Student: The target is a globin from Ponticaulis: MQANDDTATGQLTKSLELLSEKVGDPGALVYAELFRRHPEHEDRFFMDTDGSVRGEMLSQAFDVLMGTDEGRSSANTLATANRFAHDGYDVSESEFNQFFFIIRDVTRDALESQWTAEFENRWADILNKVTGETTNP

The starting minibinder is: SYFFLYFFLLFFKEFSEEEKRKIAEIFKSMPLTELQKELLEKMYEQAKKKGLEELARIIKEILEAQ

Predicted structure:
């Protein structure tokens, strides 16, 4: 019985494919939500006058998420983040993690009744891997 | 991994001086695609325009290491 393992693999990618089909440009939703939650971040994107940096940044985030979903070894981002987290850890880790959580939340909200338990579980698993968040007593 | 490059540059103020040095050294040793060089050049010009000297210097160092 291998169906459960096969069912989990690819579920995050499938949810992003549905998102793209439903809304077209997921970037607009992601950055609108980022700036709604964190208006203080808007100034940071002054360098991105035409949106190309925003687009590339989101494309890289999708590559990390979908690569992890497909079982490719590590998001390079996870290893890099772990190397640097010790002194500014809570602040920089929190800001880093918010971007990925926002992608999940935007996807979940846009999909509405199309959002499945399999999507929810797979996103939780992958976000743990990408953000490195664990509960340690 | 190149997600973290853009995150680093956009959230530059949030990093300690030690973190800035360590992260810059990592990206100086990493190859950039032509698209990535183009984007960093654009970010460099904007950082200069706004007078963000340390950020502009770091971006230029990463570009020159290529």
């Amino acid at each position: 019985m291998q169906a459960n393992d096969d069912t989990a693999t690819g579920q995050l990618t499938k949810s992003l494919e549905l998102l793209s089909e439903k809304v077209g440009d997921p970037g607009a939703l992601v950055y609108a939500e980022l700036f709604r939650r964190h208006p203080e971040h808007e100034d940071r994107f002054f360098m991105d006058t035409d949106g190309s940096v925003r687009g590339e940044m989101l494309s890289q985030a999708f590559d990390v998420l979908m690569g992890t979903d497909e079982g490719r070894s590590s998001a390079n981002t996870l290893a890099t983040a772990n190397r640097f987290a010790h002194d500014g850890y809570d602040v920089s880790e929190s800001e880093f993690n918010q971007f990925f959580f926002i992608i999940r939340d935007v996807t979940r909200d846009a999909l509405e009744s199309q959002w499945t338990a399999e999507f929810e579980n797979r996103w939780a698993d992958i976000l743990n891997k990408v953000t490195g968040e664990t509960t340690n007593p | 991994s190149y997600f973290f490059l853009y995150f680093f540059l956009l959230f530059f103020k949030e990093f300690s001086e030690e973190e800035k040095r360590k992260i810059a050294e990592i990206f100086k040793s990493m190859p950039l695609t032509e698209l990535q060089k183009e984007l960093l050049e654009k970010m460099y010009e904007q950082a200069k325009k706004k007078g963000l000297e340390e950020l502009a210097r770091i971006i230029k160092e990463i570009l020159e290491a290529q």

Tutor: Every structure and binding outcome we discuss is a computed prediction, with nothing measured.

Student: What verdict would you give Y6F/Q36E/L39F?

Tutor: Very unfavourable; predicted binding falls sharply. In the starting design, the binder's Tyr6 rests against target Glu56 and Met57, its Leu39 against Ser52 and Glu56, and its Gln36 grazes Glu56 and Gln60. The variant has no reliable bound structure. A new acid near target Glu56 may be repelled, but any of these mutations could be responsible. The starting design remains the baseline.

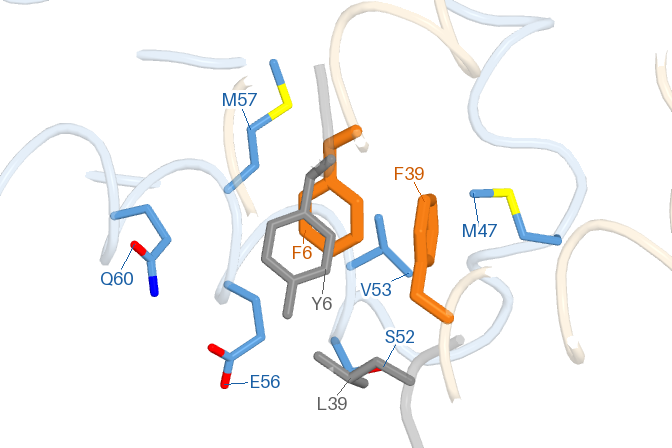
Y6F and L39F near target Ser52, Glu56 and Met57, with old side chains gray, new ones orange and target residues blue. These views use one predicted model apiece and draw its polar contacts as dashes; some don't hold up in repeat predictions, and the text doesn't count them.

Student: Which direction does affinity move with Y2F/F11Y/K50R?

Tutor: Downward, in the prediction, so the baseline stands. Binder position 2 loses most of its contact with target Gln60, although the binder's Ser1 gains a hydrogen bond there. The new Tyr11 hydrogen-bonds to target His41 and reaches Phe45, while Arg50 lies against target Phe46 as lysine does. Looser packing at position 2 might outweigh the gains, but the effects are entangled.

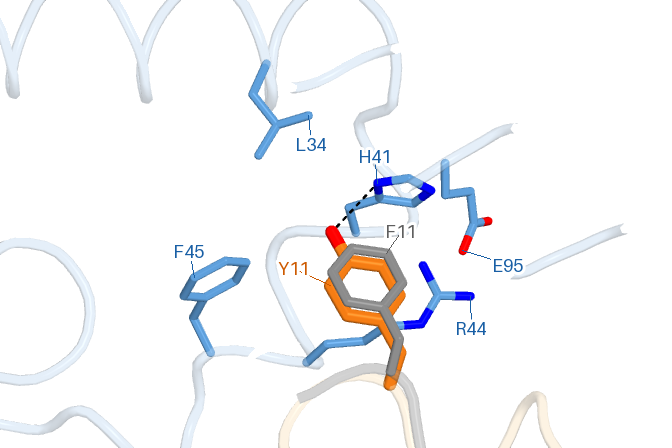
F11Y beside target His41, Arg44, Phe45 and Glu95.

Student: Characterise the effect of F7N.

Tutor: Unfavourable: modelled binding suffers. Phe7, in the binder's first helix, packs against target Glu95 and Phe96. Asparagine touches only Phe96, and the binder's Phe3 loses its own contact with that ring. The large aromatic side chain probably holds a hydrophobic cluster together, so we keep it.

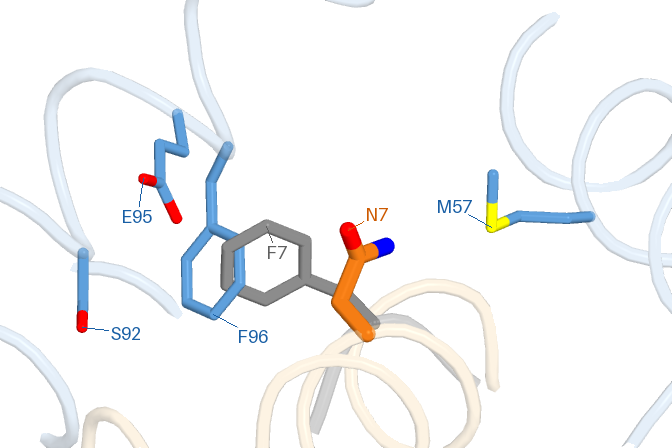
F7N beside target Glu95 and Phe96.

Student: True or false: with F11N, the binder no longer binds as well as the baseline.

Tutor: True, it is predicted to bind less well, and Phe11 stays. That ring spans target His41, Arg44 and Glu95, whereas asparagine reaches only Arg44. It makes a hydrogen bond there, but this apparently cannot repay the lost packing.

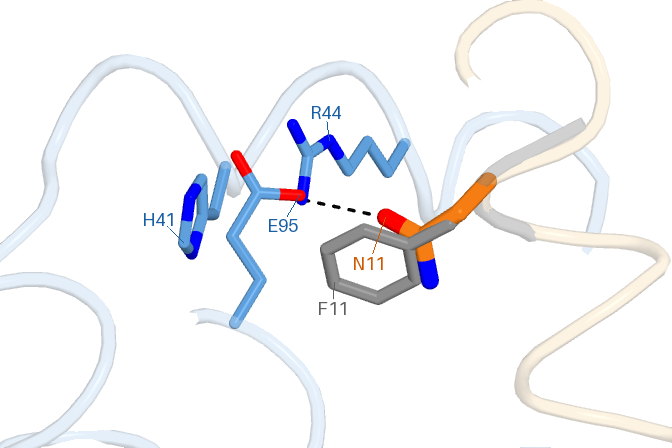
F11N with target His41, Arg44 and Glu95.

Student: Does F11Y/E19H/I23Y favour or disfavour binding?

Tutor: It favours predicted binding, and this variant becomes the baseline. The binder's Tyr11 keeps the ring's contacts, adding target Phe45 and a hydrogen bond to His41. In the binder's second helix, His19 meets target Asp87, where glutamate only brushes Gly88 and Tyr89. Tyr23 preserves isoleucine's contact with target Phe84 and hydrogen-bonds to Asp87. Removing an acid and offering a donor plausibly suits that aspartate, though no single mutation can take the credit.

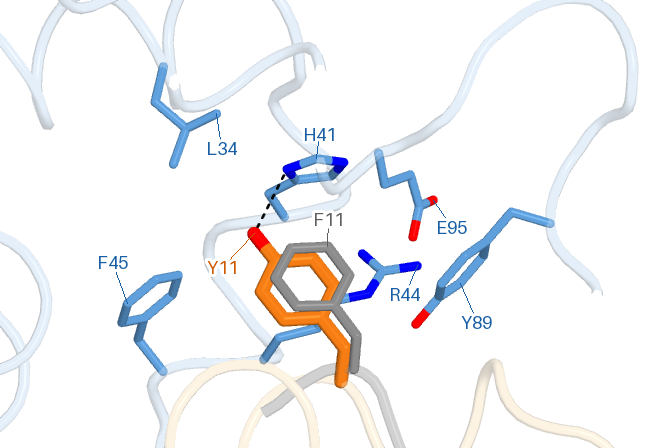
F11Y among target His41, Arg44, Phe45, Tyr89 and Glu95.

Student: Frankly, is E14D bad news for binding?

Tutor: No, good news: computed binding rises, and Asp14 joins the baseline. Both acids, at the end of the first helix, form a salt bridge with target Arg44 and sit near the like-charged Glu95. The shorter one packs against target Val91 instead of Arg44 and Tyr89. It may hold the bridge with less flexibility to lose.

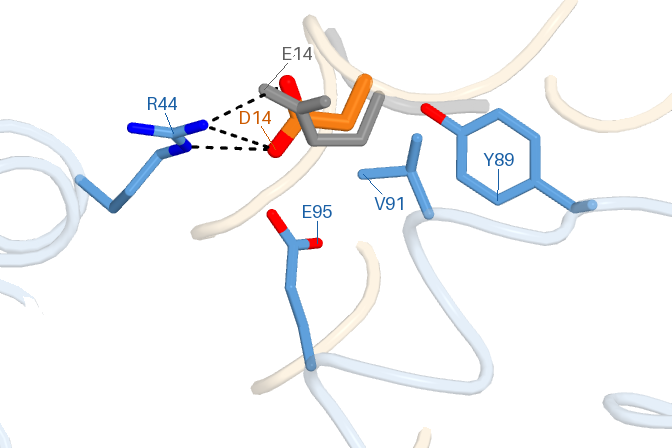
E14D near target Arg44, Tyr89, Val91 and Glu95.

Student: What is your verdict on I26D?

Tutor: Favourable; predicted binding goes up, so Asp26 is carried forward. Ile26, in the second helix, hardly reaches target Arg83, and aspartate makes no lasting target contact. The binder's His19 gains a hydrogen bond to target Asp87, but its Lys22 loses a salt bridge there, and its Phe15 and His19 leave target Tyr89. These contacts don't clearly explain the gain.

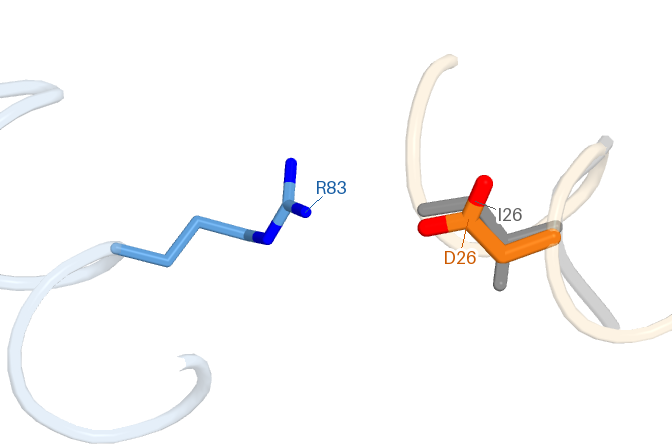
I26D near target Arg83.

Student: Which way does affinity go with L10F/K42H/M43D?

Tutor: Steeply downward, as modelled, leaving the baseline unchanged. There, the binder's Leu10 nestles against target Phe45, Val53 and Met57. In its third helix, Met43 covers target Met47 and Val53, while Lys42 makes a salt bridge to target Asp50 and a hydrogen bond to Ser52. The variant cannot be placed with confidence. Losing that positive charge and putting an acid against a greasy patch are both plausible causes.

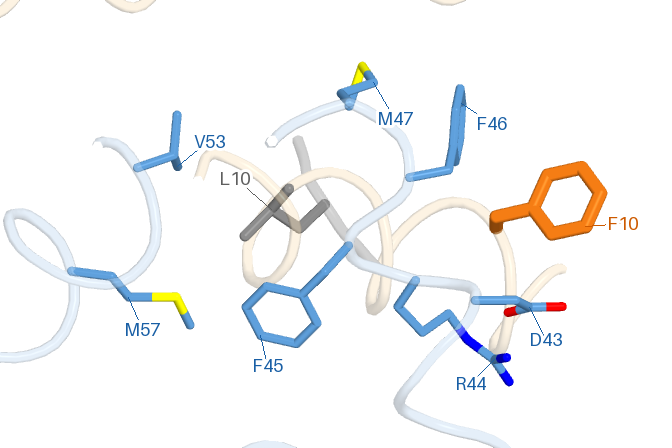
L10F overlaid on the earlier design's pose, near target Phe45, Val53 and Met57.

Student: How would you characterise Y2T/F4D/L35R?

Tutor: Strongly unfavourable: expected binding suffers badly, and none is kept. The binder's Thr2 adds a hydrogen bond to target Gln60, and its Arg35 turns a glancing contact with target Glu56 into a salt bridge. Asp4 pairs with target Arg83 and still touches Phe84, but gives up phenylalanine's packing against Thr80 and Phe96. The new polar contacts probably cannot replace that hydrophobic burial, though F4D is not isolated.

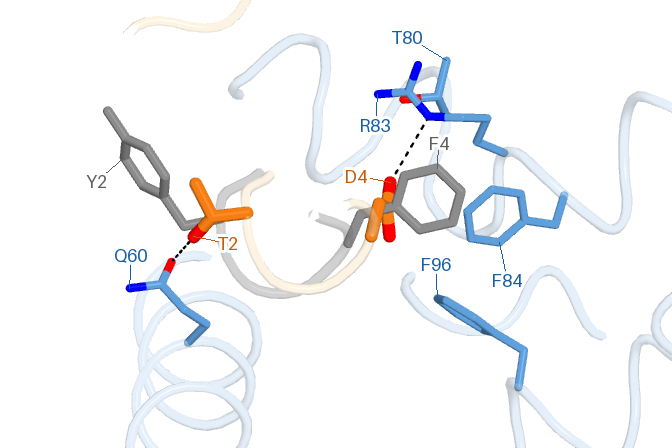
F4D and Y2T with target Gln60, Thr80, Arg83, Phe84 and Phe96.

Student: True or false: D14S/I59L binds less well than the baseline.

Tutor: False; it is predicted to bind better, and both mutations enter the baseline. The binder's Asp14 attracts target Arg44 but sits close to the negative Glu95, whereas neutral serine hydrogen-bonds to both. Position 59, in the fourth helix, only skims target Met47 with either side chain. Relief of repulsion is the likelier explanation, but Leu59 may contribute.

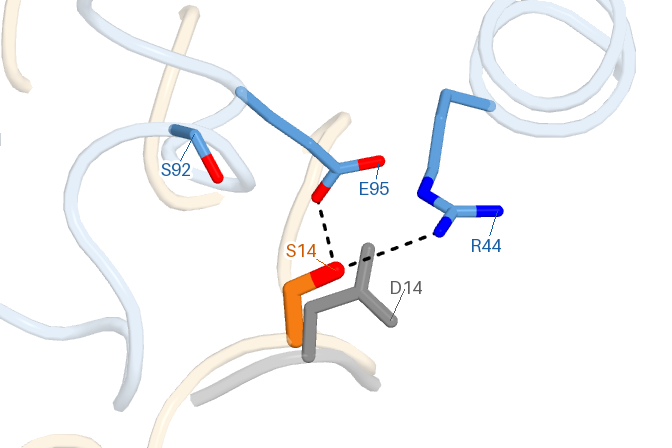
D14S beside target Arg44, Ser92 and Glu95.

Student: Comment on whether F15A/K50R/L55K favours binding.

Tutor: It heavily disfavours predicted binding, so the baseline holds. The binder's loop residue Phe15 lies against target Phe84 and Asp87, its Lys50 against Phe46, and its Leu55 against Met47. No dependable complex emerges for the variant. Removing a ring and putting charge beside methionine could each undermine hydrophobic packing.

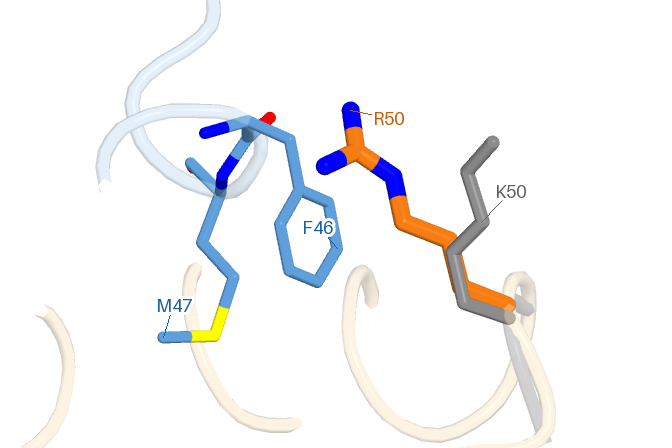
K50R overlaid on the earlier design's pose, near target Phe46 and Met47.

Student: Is Y2F/S14E/F15Y bad news?

Tutor: Yes, modelled binding suffers greatly, and we keep the baseline. Binder position 2 still contacts target Gln60. Glu14 trades serine's hydrogen bonds for a salt bridge with target Arg44, bringing negative charge back beside Glu95. Tyr15 only grazes target Phe84, losing phenylalanine's packing there and on Asp87. Repulsion and poorer packing may both matter.

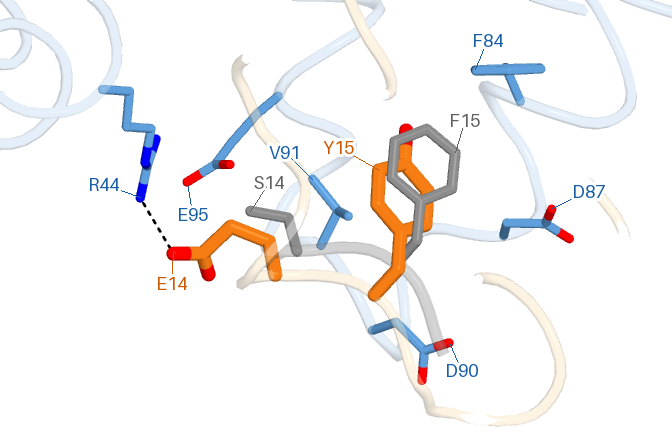
S14E and F15Y with target Arg44, Phe84, Asp87 and Glu95.

Student: What verdict does Y11W get?

Tutor: Very unfavourable; computed binding drops steeply, so Tyr11 stays. Tyrosine fits among target His41, Arg44, Phe45 and Glu95, hydrogen-bonding to the histidine. With tryptophan, the binder finds no convincing placement, which suggests the double ring is too bulky or awkwardly shaped for this site.

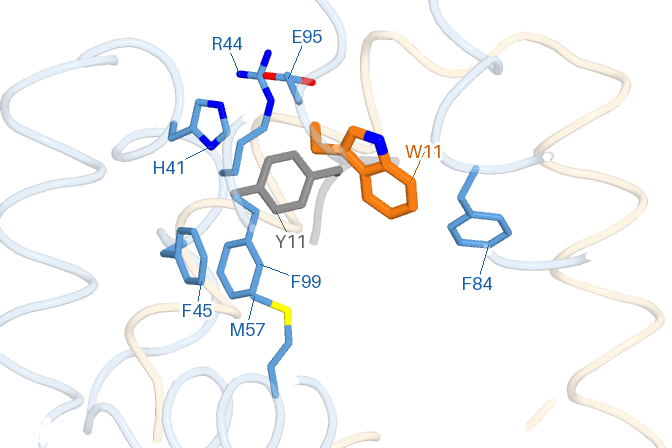
Y11W overlaid on the earlier design's pose, among target His41, Arg44, Phe45 and Glu95.

Student: Where does affinity move with Y11S?

Tutor: Far downward, by prediction, and the baseline is retained. Serine hydrogen-bonds to target Arg44 but loses tyrosine's packing and its bond to His41. The binder's Phe4 and Phe8 lose contacts too, despite gains around target Asp87 and Tyr89. A hydroxyl without the ring seems insufficient.

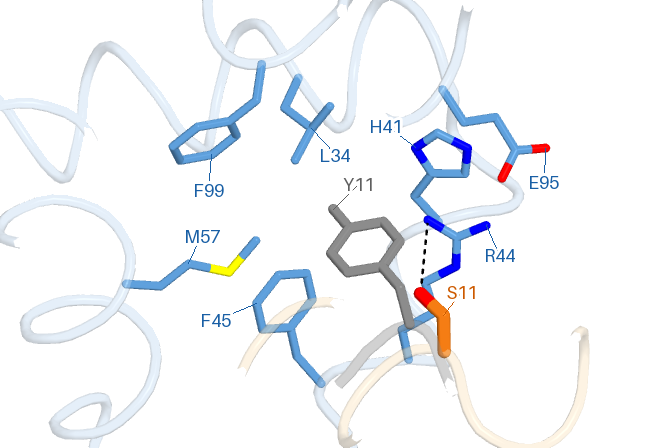
Y11S near target His41, Arg44, Phe45 and Glu95.

Student: Characterise what Y11F does.

Tutor: It is unfavourable: predicted binding weakens, though less than with serine, and Tyr11 remains. Phenylalanine packs against the same target residues but cannot hydrogen-bond to His41, and the binder's Lys13 loses a salt bridge with target Asp43. This variant isolates the hydroxyl and suggests that its hydrogen bond adds to what the ring provides.

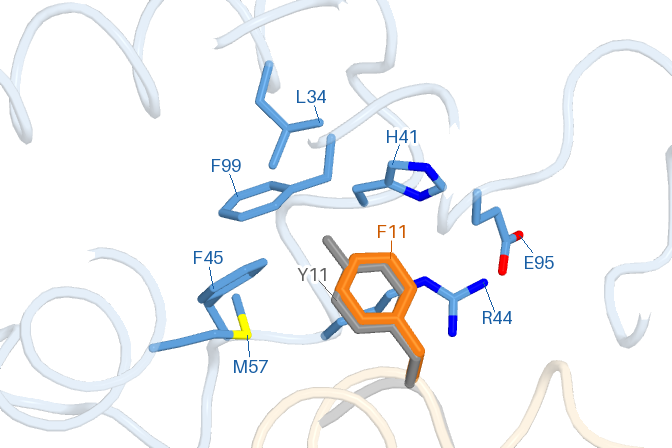
Y11F beside target His41, Arg44, Phe45 and Glu95.

Student: True or false: L10F/M43W falls short of the baseline.

Tutor: True, it is expected to bind far less well, and neither mutation is kept. The binder's Phe10 retains leucine's partners and adds target Met47 and Arg44, including a backbone hydrogen bond to the latter. Trp43 covers target Met47 and Val53, as methionine does. Meanwhile, the binder's Lys13 loses target Asp43 and its Gln46 loses Thr49. Crowding is possible, but the contacts don't explain so large a drop.

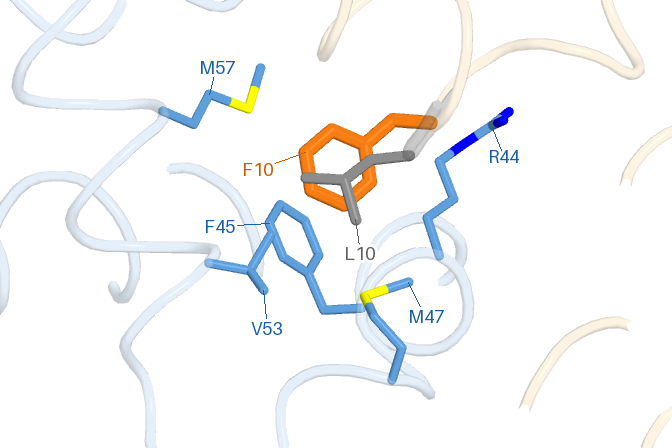
L10F with target Arg44, Phe45, Met47, Val53 and Met57.

Student: Does L10G/Y11L/S14T favour or disfavour binding?

Tutor: It strongly disfavours modelled binding, and is set aside with no trustworthy bound structure. Glycine removes the binder side chain that meets target Phe45, Val53 and Met57, and may loosen the helix. Leu11 cannot hydrogen-bond through its side chain to target His41, and branched Thr14 might disturb serine's bonds to target Arg44 and Glu95. Their shares cannot be separated.

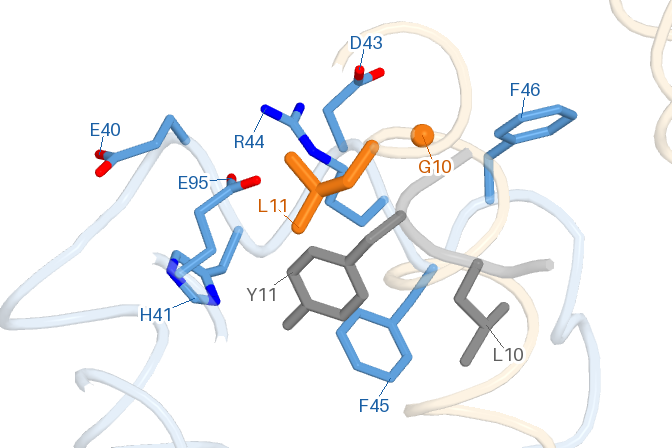
Y11L and L10G overlaid on the earlier design's pose, near target His41, Arg44, Phe45 and Glu95.

Student: Which design comes out best overall?

Tutor: The one carrying F11Y/E14S/E19H/I23Y/I26D/I59L, predicted to bind far better than the start, with a confidently modelled interface: SYFFLYFFLLYFKSFSEEHKRKYAEDFKSMPLTELQKELLEKMYEQAKKKGLEELARILKEILEAQ

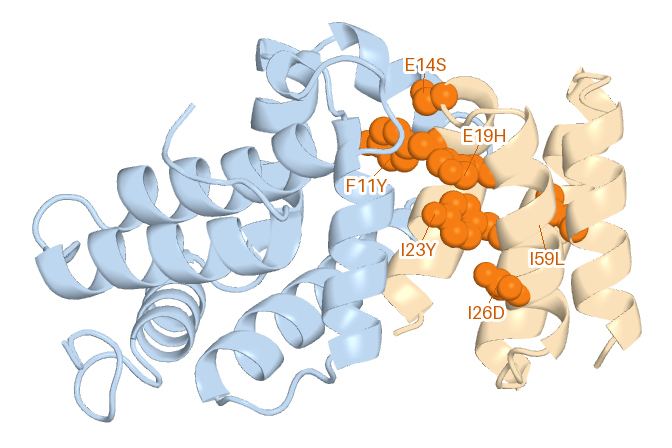
The whole final complex, with the target pale blue, the binder pale orange and side chains that differ from the start as orange spheres.

Student: So what does this target want from a binder?

Tutor: The predictions favour a hydrophobic face on the first helix. The binder's Phe3, Phe4 and Phe7 cover the target surface around Met57, Phe84 and Phe96, and its Leu10 meets Phe45 and Val53. Position 11 does best with tyrosine, whose ring packs while its hydroxyl reaches target His41. At position 14, small, neutral serine appears to suit the opposite charges of target Arg44 and Glu95.

Around that core, the favoured design sets its Phe15, His19 and Tyr23 against the target's Phe84 and Asp87 patch. Its aliphatic Leu39, Met43 and Leu55 cover the region of target Met47 and Val53, and its Lys42 pairs with Asp50.

The predictions argue against small polar replacements for the rings at binder positions 7 and 11, and against tryptophan at 11. Combined mutations also cast suspicion on acids at 4 and 14, and on extra bulk at 10 and 43. A new hydrogen bond or salt bridge is generally a poor trade here when it costs aromatic packing.